This site poses a problem of mixed chemistry: a binder must cover aromatic and aliphatic side chains spread over strands and helices, while also accommodating the positive charges beside them. The target is an SRPBCC domain-containing protein from Sphingorhabdus, possibly just one domain of it, and the binder is a 70-residue miniprotein.

Target sequence: MKISTEVLITASLSKVWGALVDFPRYRSWHPLVEIEGTAKEGADVEYYYRSNSEAPSGMSMTARITKLEPVREMVLEFGVRGFANIEERYLLLREGTHVRLVHSANLKGLLPFIGARLFRKRLIEKFQLPIDRLSHHLASKKQLPRSARKS

Starting binder: SPLGSLVNFLVGLMTDDDPEERYHDHKEMYGAARDVLEHMKLSPEQRRNLEATIAFFEEAIAEYERENAQ

Computed backbone of the complex, before any changes:
Amino acid sequence: MKISTEVLITASLSKVWGALVDFPRYRSWHPLVEIEGTAKEGADVEYYYRSNSEAPSGMSMTARITKLEPVREMVLEFGVRGFANIEERYLLLREGTHVRLVHSANLKGLLPFIGARLFRKRLIEKFQLPIDRLSHHLASKKQLPRSARKS
Amino acid sequence: SPLGSLVNFLVGLMTDDDPEERYHDHKEMYGAARDVLEHMKLSPEQRRNLEATIAFFEEAIAEYERENAQ
């Protein structure tokens, strides 16, 4: 099963990319996950689902960064052989004065087959939420004329 | 375990954040998982993983029911 969400962000490509690969700062914008490790192609990273912070080591998954093209694309892959595989993708596209951030996944296997058929809309909403939060986060950091600046 | 972390992550993404709605979601997923276990041909590894996933739902359902029987 494939899902895709997107958002337009008023920020430079380098600012959007910088936020995506700055794993220690995910707490400031990403409501669902944290990542520990180095943003490097071929690296294994620890992927944490935030809803169970009392047992982070028991709730982590090892993900692999299978593609990392600076200022363009990051792909992470995780799963359990023969049961579920998730390929998660962030893609940046310049669109006029904005950046289009595409957040997508390809979900394969028995567990996604059981659950994703039932709850596709909710899964899409949970993929949309982080990138909407990132858009708002980066917009609040934008320098504005002093008379228009928020306090 | 890798399987437990994956099940927790994917089930968390697919279910409601509200505890009562999540309880109903868990019951619906439990029923679907039971139907797959009973009606589909599975490898031994797939069967073991699905049985562990069913146990996850059973525990989540039972925990909610214990907490709300008071």

All structures and binding changes here come from a computer model, not from measurement. Every swap is made in the binder, and each candidate is compared with the current lead, initially the starting design.

## Candidate 1

Problem: Binder Leu13 packs against target Tyr49, Leu123 and Lys126, and Met14 against target Gly115, Ala116 and Phe119. What does L13E+M14D do?

Solution: The pair is predicted to be tolerated, and the lead stays. Glu13 makes little contact, but the binder shifts and Asp14 forms a salt bridge with target Lys126, perhaps offsetting the lost packing.

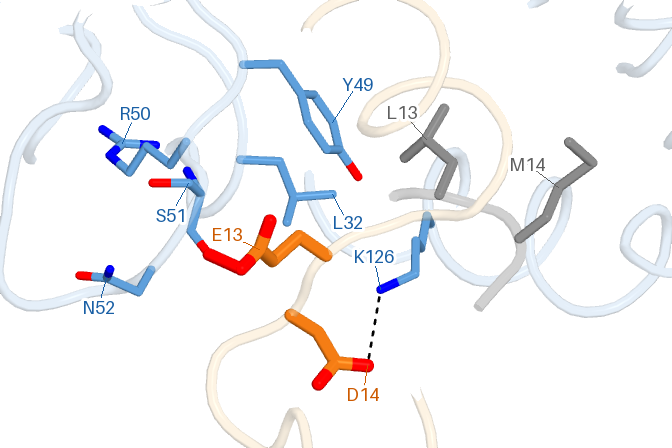
L13E+M14D near target Tyr49 and Lys126, with the old binder laid onto the new pose; old side chains are gray, new ones orange and target residues blue. Only one of the repeated predictions is pictured each time, with dashes for its possible hydrogen bonds; some don't hold up in repeat predictions, and the text doesn't count them.

## Candidate 2

Problem: Binder loop residue Asp16 forms a salt bridge with target Arg122, while Glu45 grazes target Arg81. How does D16P+E45V fare?

Solution: It is predicted to weaken binding. Pro16 touches Arg122 without pairing with its charge, and Val45 finds no steady partner. Lost charge pairing or a stiffer loop could be responsible.

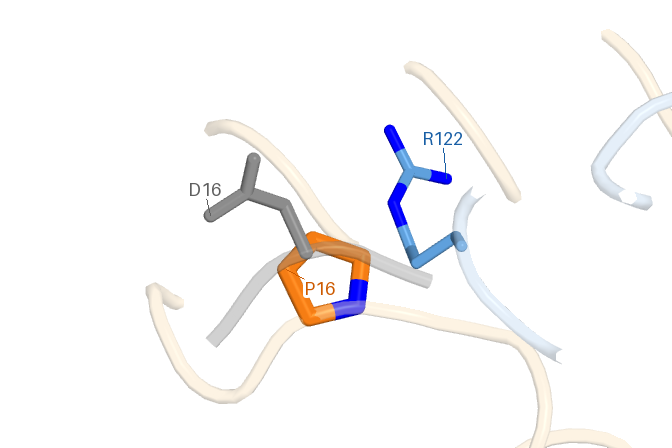
D16P beside target Arg122.

## Candidate 3

Problem: In the binder's first helix, Leu10 contacts target Ile86 and Leu111, and Leu13 contacts target Tyr49, Leu123 and Lys126. What follows from L10I+L13E?

Solution: The modelled interaction gets weaker. Ile10 keeps both partners and adds target Ala84, while Glu13 loses Leu123. Since Glu13 is tolerated alongside Asp14, any cost it carries seems to depend on its neighbors.

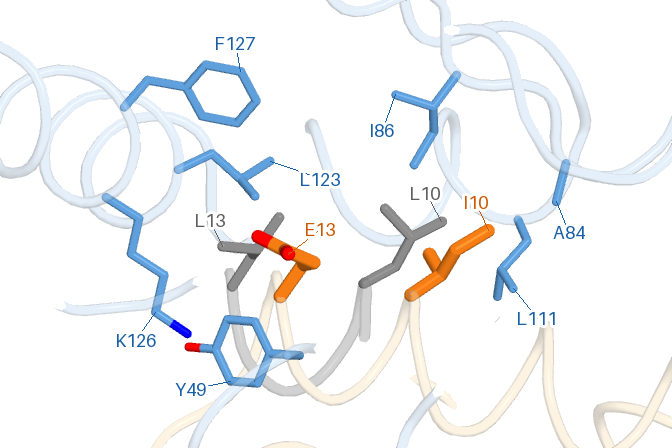
L10I+L13E among target Tyr49, Ile86, Leu111 and Leu123.

## Candidate 4

Problem: Binder Gly12 hydrogen-bonds through its backbone to target Tyr49 and Lys126. What is the effect of G12N?

Solution: Predicted binding is essentially unchanged. Asn12 keeps both bonds and leans on Tyr49, suggesting room for a side chain but little reward.

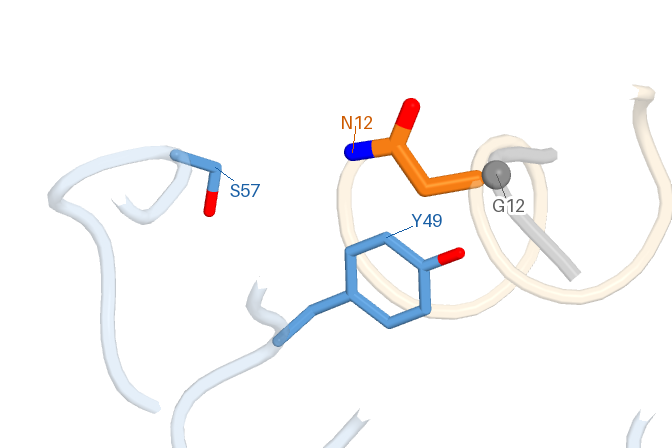
G12N near target Tyr49 and Ser57.

## Candidate 5

Problem: Binder Asp16 pairs with target Arg122, and third-helix Thr53 just reaches target Phe83 and Leu111. What about D16Y+T53L?

Solution: The swaps are predicted to be tolerated, without displacing the lead. Tyr16 gives up the salt bridge, while Leu53 packs against target Phe83, Leu110 and Leu111. The two effects may cancel.

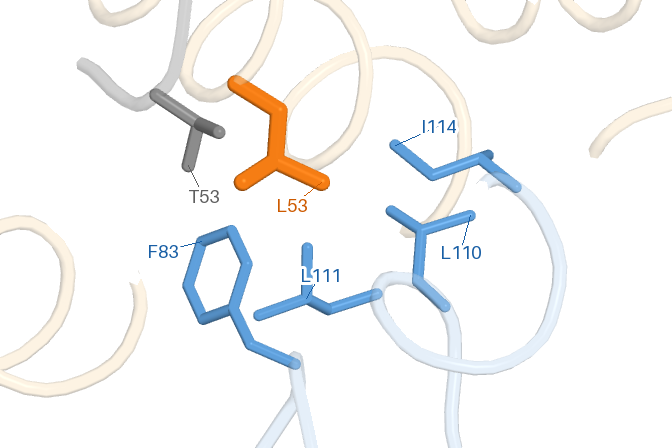
T53L among target Phe83, Leu110, Leu111 and Ile114.

## Candidate 6

Problem: Binder Asn8 rests on target Met59, and Gly12 bonds to target Tyr49 and Lys126. How does N8Q+G12M compare?

Solution: The modelled interaction holds about steady. Gln8 retains Met59, and Met12 keeps the backbone bonds while touching Tyr49 and Met59. Position 12 again looks permissive.

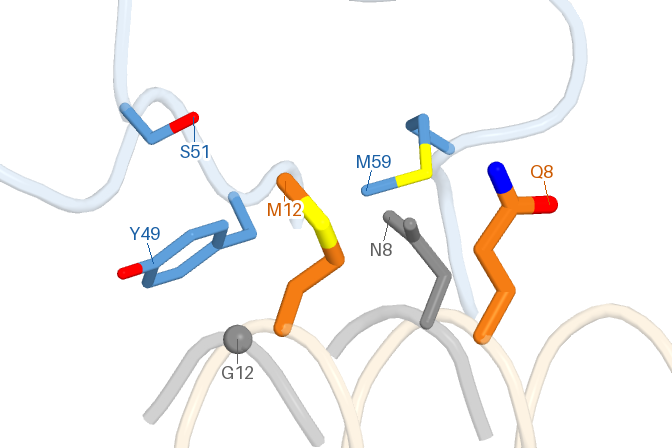
N8Q+G12M near target Tyr49 and Met59.

## Candidate 7

Problem: Binder Thr53 lies at the fringe of target Phe83 and Leu111. What happens with T53W?

Solution: This swap is expected to hurt. Trp53 packs against both, but binder Leu10 loses target Leu111 and Met14 loses target Phe119. The bulky ring may disturb the first helix's fit.

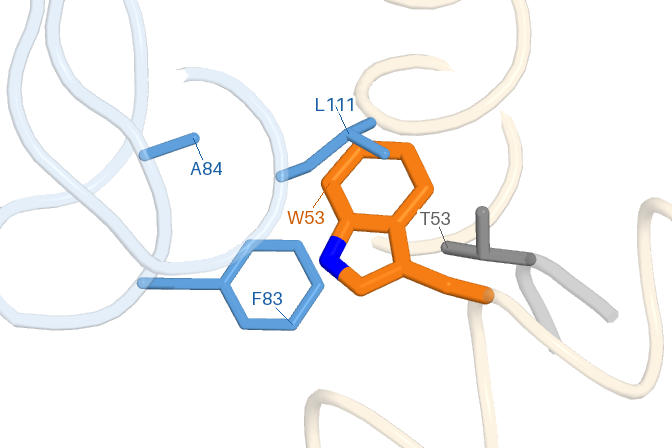
T53W beside target Phe83, Ala84 and Leu111.

## Candidate 8

Problem: Pro2, at the start of the binder's first helix, only brushes target Val80. What does P2Y bring?

Solution: It is predicted to strengthen binding and becomes the current lead. Tyr2 lies against target Met61, Thr62, Gly79 and Val80, and hydrogen-bonds to the backbones of Thr62 and Gly79. Tyrosine probably suits these strands because it offers both a flat ring and a polar tip.

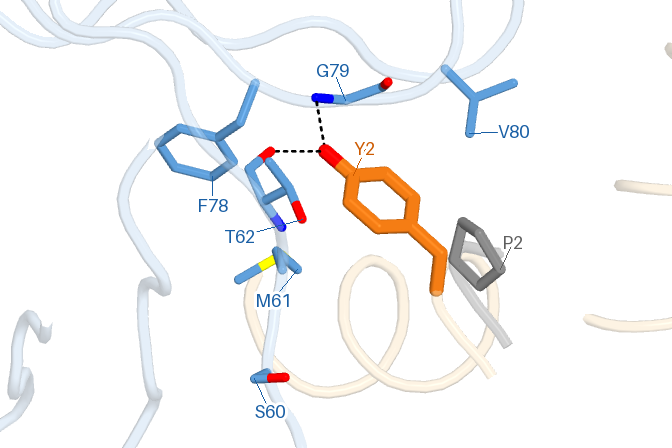
P2Y against target Met61, Thr62, Gly79 and Val80.

## Candidate 9

Problem: In the current lead, Leu13 touches target Leu123 and Lys126, and Met14 touches target Gly115 and Phe119. What comes of L13V+M14D?

Solution: Binding is predicted to weaken. The binder shifts, leaving both new residues with only glancing contacts. Unlike in candidate 1, Asp14 gains no salt bridge, which may leave the lost packing uncompensated.

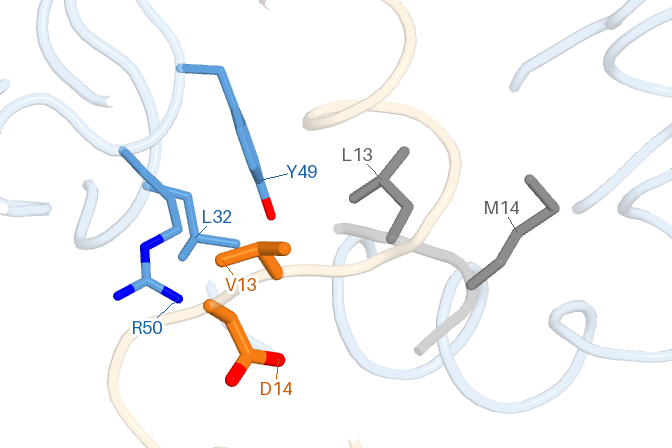
L13V+M14D near target Leu32, Tyr49 and Arg50, with the old binder laid onto the new pose.

## Candidate 10

Problem: Binder Ser5 touches target Met59 and bonds to the target's Ser60 backbone, while Thr15 bonds through its backbone to target Lys126. How does S5H+T15H do?

Solution: The pair is predicted to be severely damaging. His5 keeps the Ser60 bond and His15 bonds to target Arg122, but binder Asp16 and Asp17 lose their salt bridges. A disturbed loop is plausible, though neither swap is tested alone.

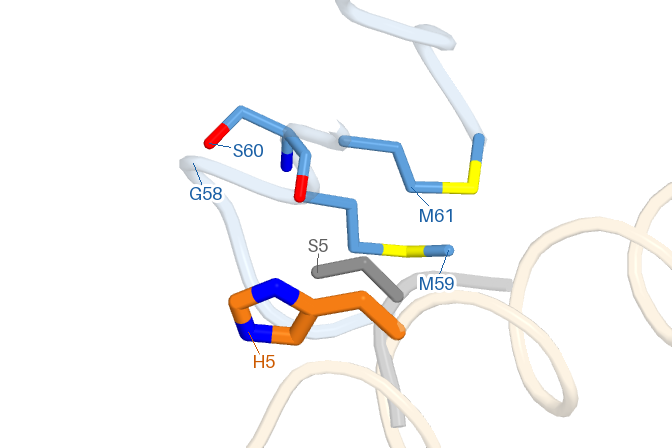
S5H beside target Met59, Ser60 and Met61.

## Candidate 11

Problem: Binder Asp17 pairs with target Lys126, and third-helix Leu50 packs against target Leu110. What does D17Y+L50K do?

Solution: The modelled interaction gets much weaker. Tyr17 touches Lys126 without balancing its charge, and Lys50 has no lasting contact. Losing a salt bridge and a nonpolar contact together probably explains the drop.

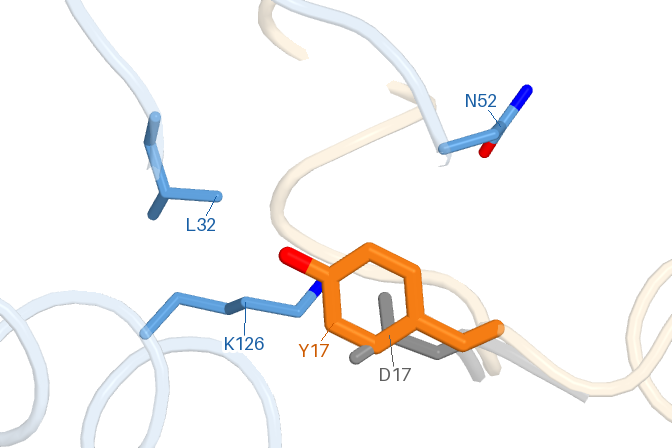
D17Y near target Leu32, Asn52 and Lys126.

## Candidate 12

Problem: Binder Leu13 sits against target Leu123 and Lys126, and Met14 against target Gly115 and Phe119. What results from L13I+M14E?

Solution: The combination is expected to hurt. In a shifted pose, Ile13 meets target Arg122 and Glu14 meets target Leu32. Both leave their former partners, apparently without adequate replacement.

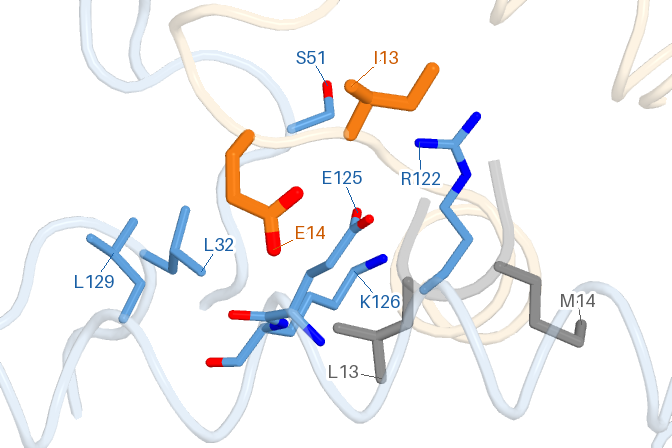
L13I+M14E near target Leu32, Arg122 and Lys126, with the old binder laid onto the new pose.

## Candidate 13

Problem: Binder Tyr2 covers target Met61, Thr62, Gly79 and Val80, and Ser5 bonds to target Ser60. How does Y2N+S5Y compare?

Solution: It is predicted to weaken binding. Asn2 scarcely reaches the target, and Tyr5 rests on target Met59 and Ser60 without the hydrogen bond. A ring at position 5 seems no substitute for one at position 2.

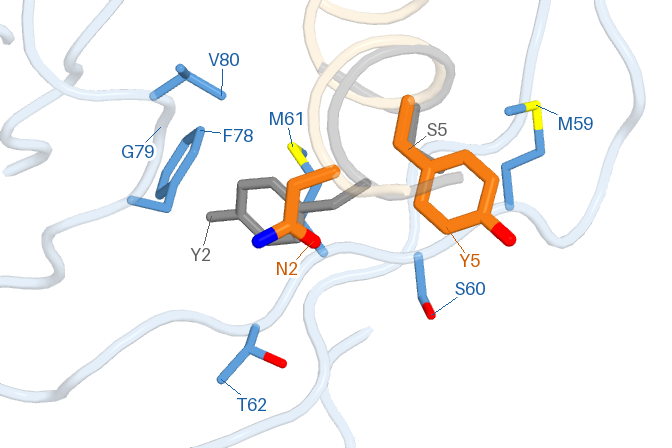
Y2N+S5Y near target Met59, Ser60, Thr62 and Val80.

## Candidate 14

Problem: Binder Gly12 bonds to target Lys126, and Met14 contacts target Gly115 and Phe119. What follows from G12N+M14F?

Solution: The pair is predicted to be advantageous, and both swaps join the current lead. Asn12 engages target Tyr49, while Phe14 settles among target Leu107, Pro112, Gly115 and Leu123. G12N was neutral earlier, so the ring filling this nonpolar patch is the likelier cause, though M14F is never tested alone.

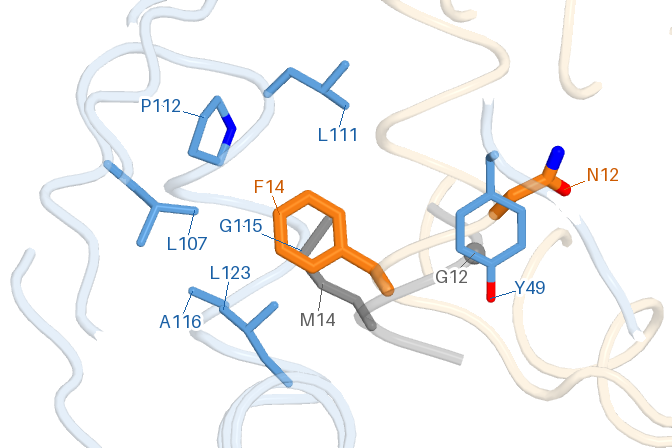
G12N+M14F among target Tyr49, Leu107, Pro112, Gly115 and Leu123.

## Candidate 15

Problem: Met29, in the binder's second helix, touches target Phe119. What is the effect of M29F?

Solution: Predicted binding barely moves, and the lead stays. Phe29 spreads over target Leu111, Ile114, Gly115, Leu118 and Phe119, while binder Phe14 loses a backbone bond to target Arg122. Broader contact does not guarantee a gain.

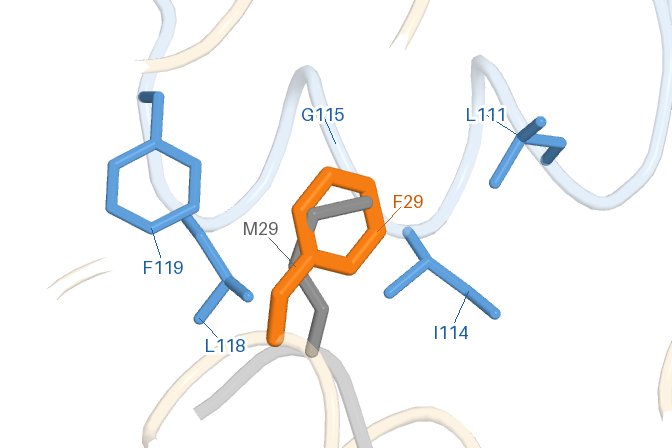
M29F against target Leu111, Ile114, Leu118 and Phe119.

## Candidate 16

Problem: Binder Leu13 packs against target Leu123 and Lys126. What happens with L13R?

Solution: This swap is expected to hurt badly. Arg13 reaches target Tyr49 and Phe127 and even forms a salt bridge with target Glu88. That probably cannot repay the cost of placing a positive charge in largely nonpolar surroundings near Lys126.

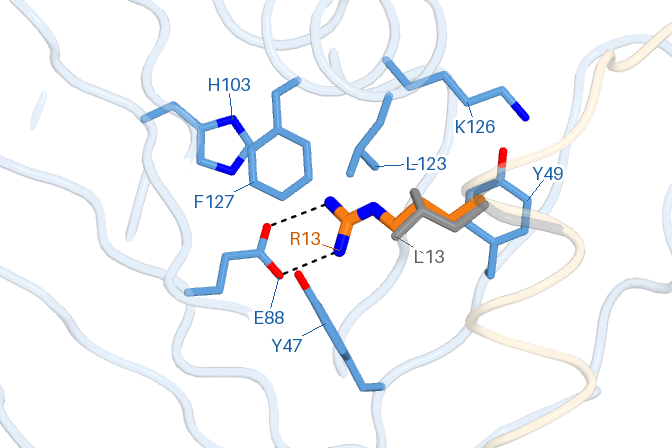
L13R among target Tyr49, Glu88, Lys126 and Phe127.

## Candidate 17

Problem: Binder Ser5 bonds to the target's Ser60 backbone, and second-helix Asp25 touches target Phe119 and pairs with target Arg122. How does S5I+D25E fare?

Solution: The modelled interaction becomes far weaker. Glu25 keeps both contacts, while Ile5 trades the hydrogen bond for packing on target Met59, Ser60 and Met61. Crowding at position 5 is possible, but the contacts do not fully explain so large a loss.

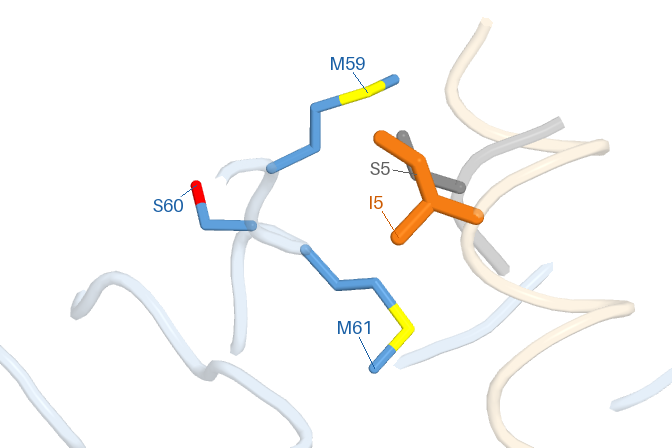
S5I against target Met59, Ser60 and Met61.

## Candidate 18

Problem: Binder Phe9 nestles among target Val33, Tyr47, Tyr48, Tyr49, Met61 and Phe78, and Asp25 pairs with target Arg122. What does F9A+D25N do?

Solution: It is predicted to weaken binding sharply. Ala9 reaches only Tyr49 and Met61, and neutral Asn25 loses the salt bridge. Emptying an aromatic pocket and removing a charge pair probably both contribute.

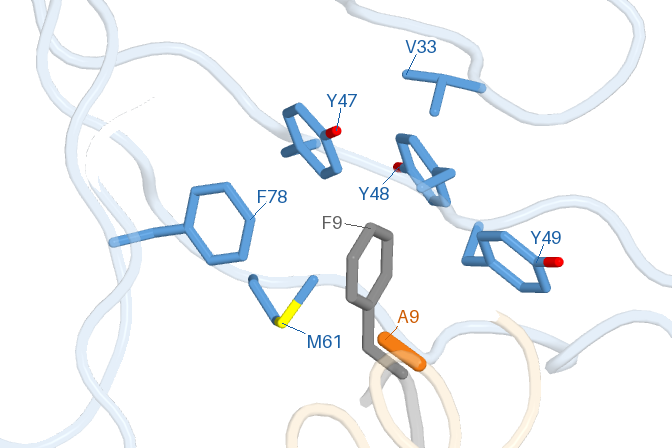
F9A among target Val33, Tyr47, Tyr49, Met61 and Phe78.

## Candidate 19

Problem: Binder Met29 touches target Phe119, and third-helix Asn49 rests on target Phe83. What comes of M29F+N49G?

Solution: The pair is expected to help and becomes the current lead. Phe29 makes the same contacts as in candidate 15, while Gly49 hardly meets Phe83. Because M29F alone is neutral, the gain appears to need N49G, by itself or in combination; the contacts do not show why.

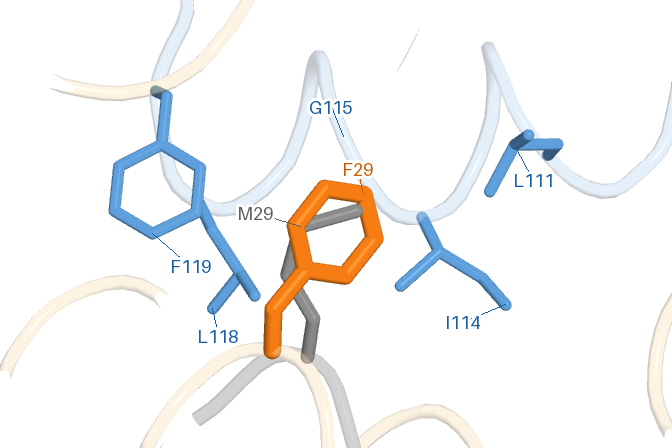
M29F beside target Leu111, Ile114, Gly115, Leu118 and Phe119.

## What the target wants

The best design overall carries P2Y+G12N+M14F+M29F+N49G. Its interface is confidently modelled, and it is predicted to bind far more strongly than the start.

Final binder: SYLGSLVNFLVNLFTDDDPEERYHDHKEFYGAARDVLEHMKLSPEQRRGLEATIAFFEEAIAEYERENAQ

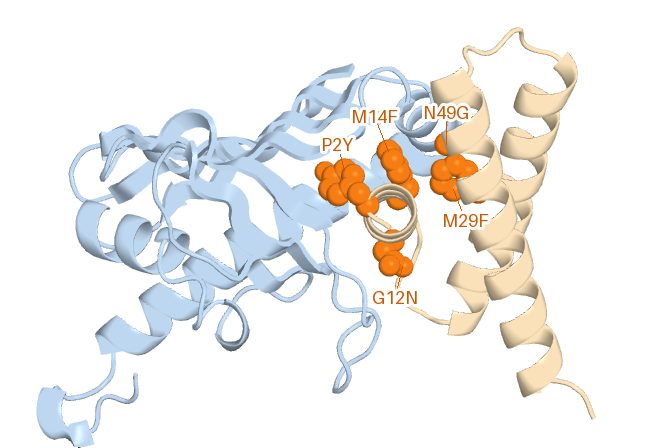
The final complex, with the target pale blue, the binder pale orange and the side chains that differ from the start as orange spheres.

The predictions favor a largely nonpolar first helix on the binder: tyrosine at 2 against the target's strands, phenylalanine at 9 in the aromatic pocket, leucine at 13 by target Leu123, and phenylalanine at 14 against the target's helical face. Binder Leu6, Leu10 and Leu50 supply further packing. Position 12 is permissive, and phenylalanine at 29 comes with a gain only alongside glycine at 49.

They also favor keeping a small serine at binder position 5 and aspartates at 17 and 25, facing target Lys126 and Arg122, although that evidence comes from paired swaps. Binder Asp16 appears more negotiable. The models argue against arginine at 13 and tryptophan at 53, and more tentatively against shrinking the rings at 2 and 9, placing acids at 14 or putting lysine at 50.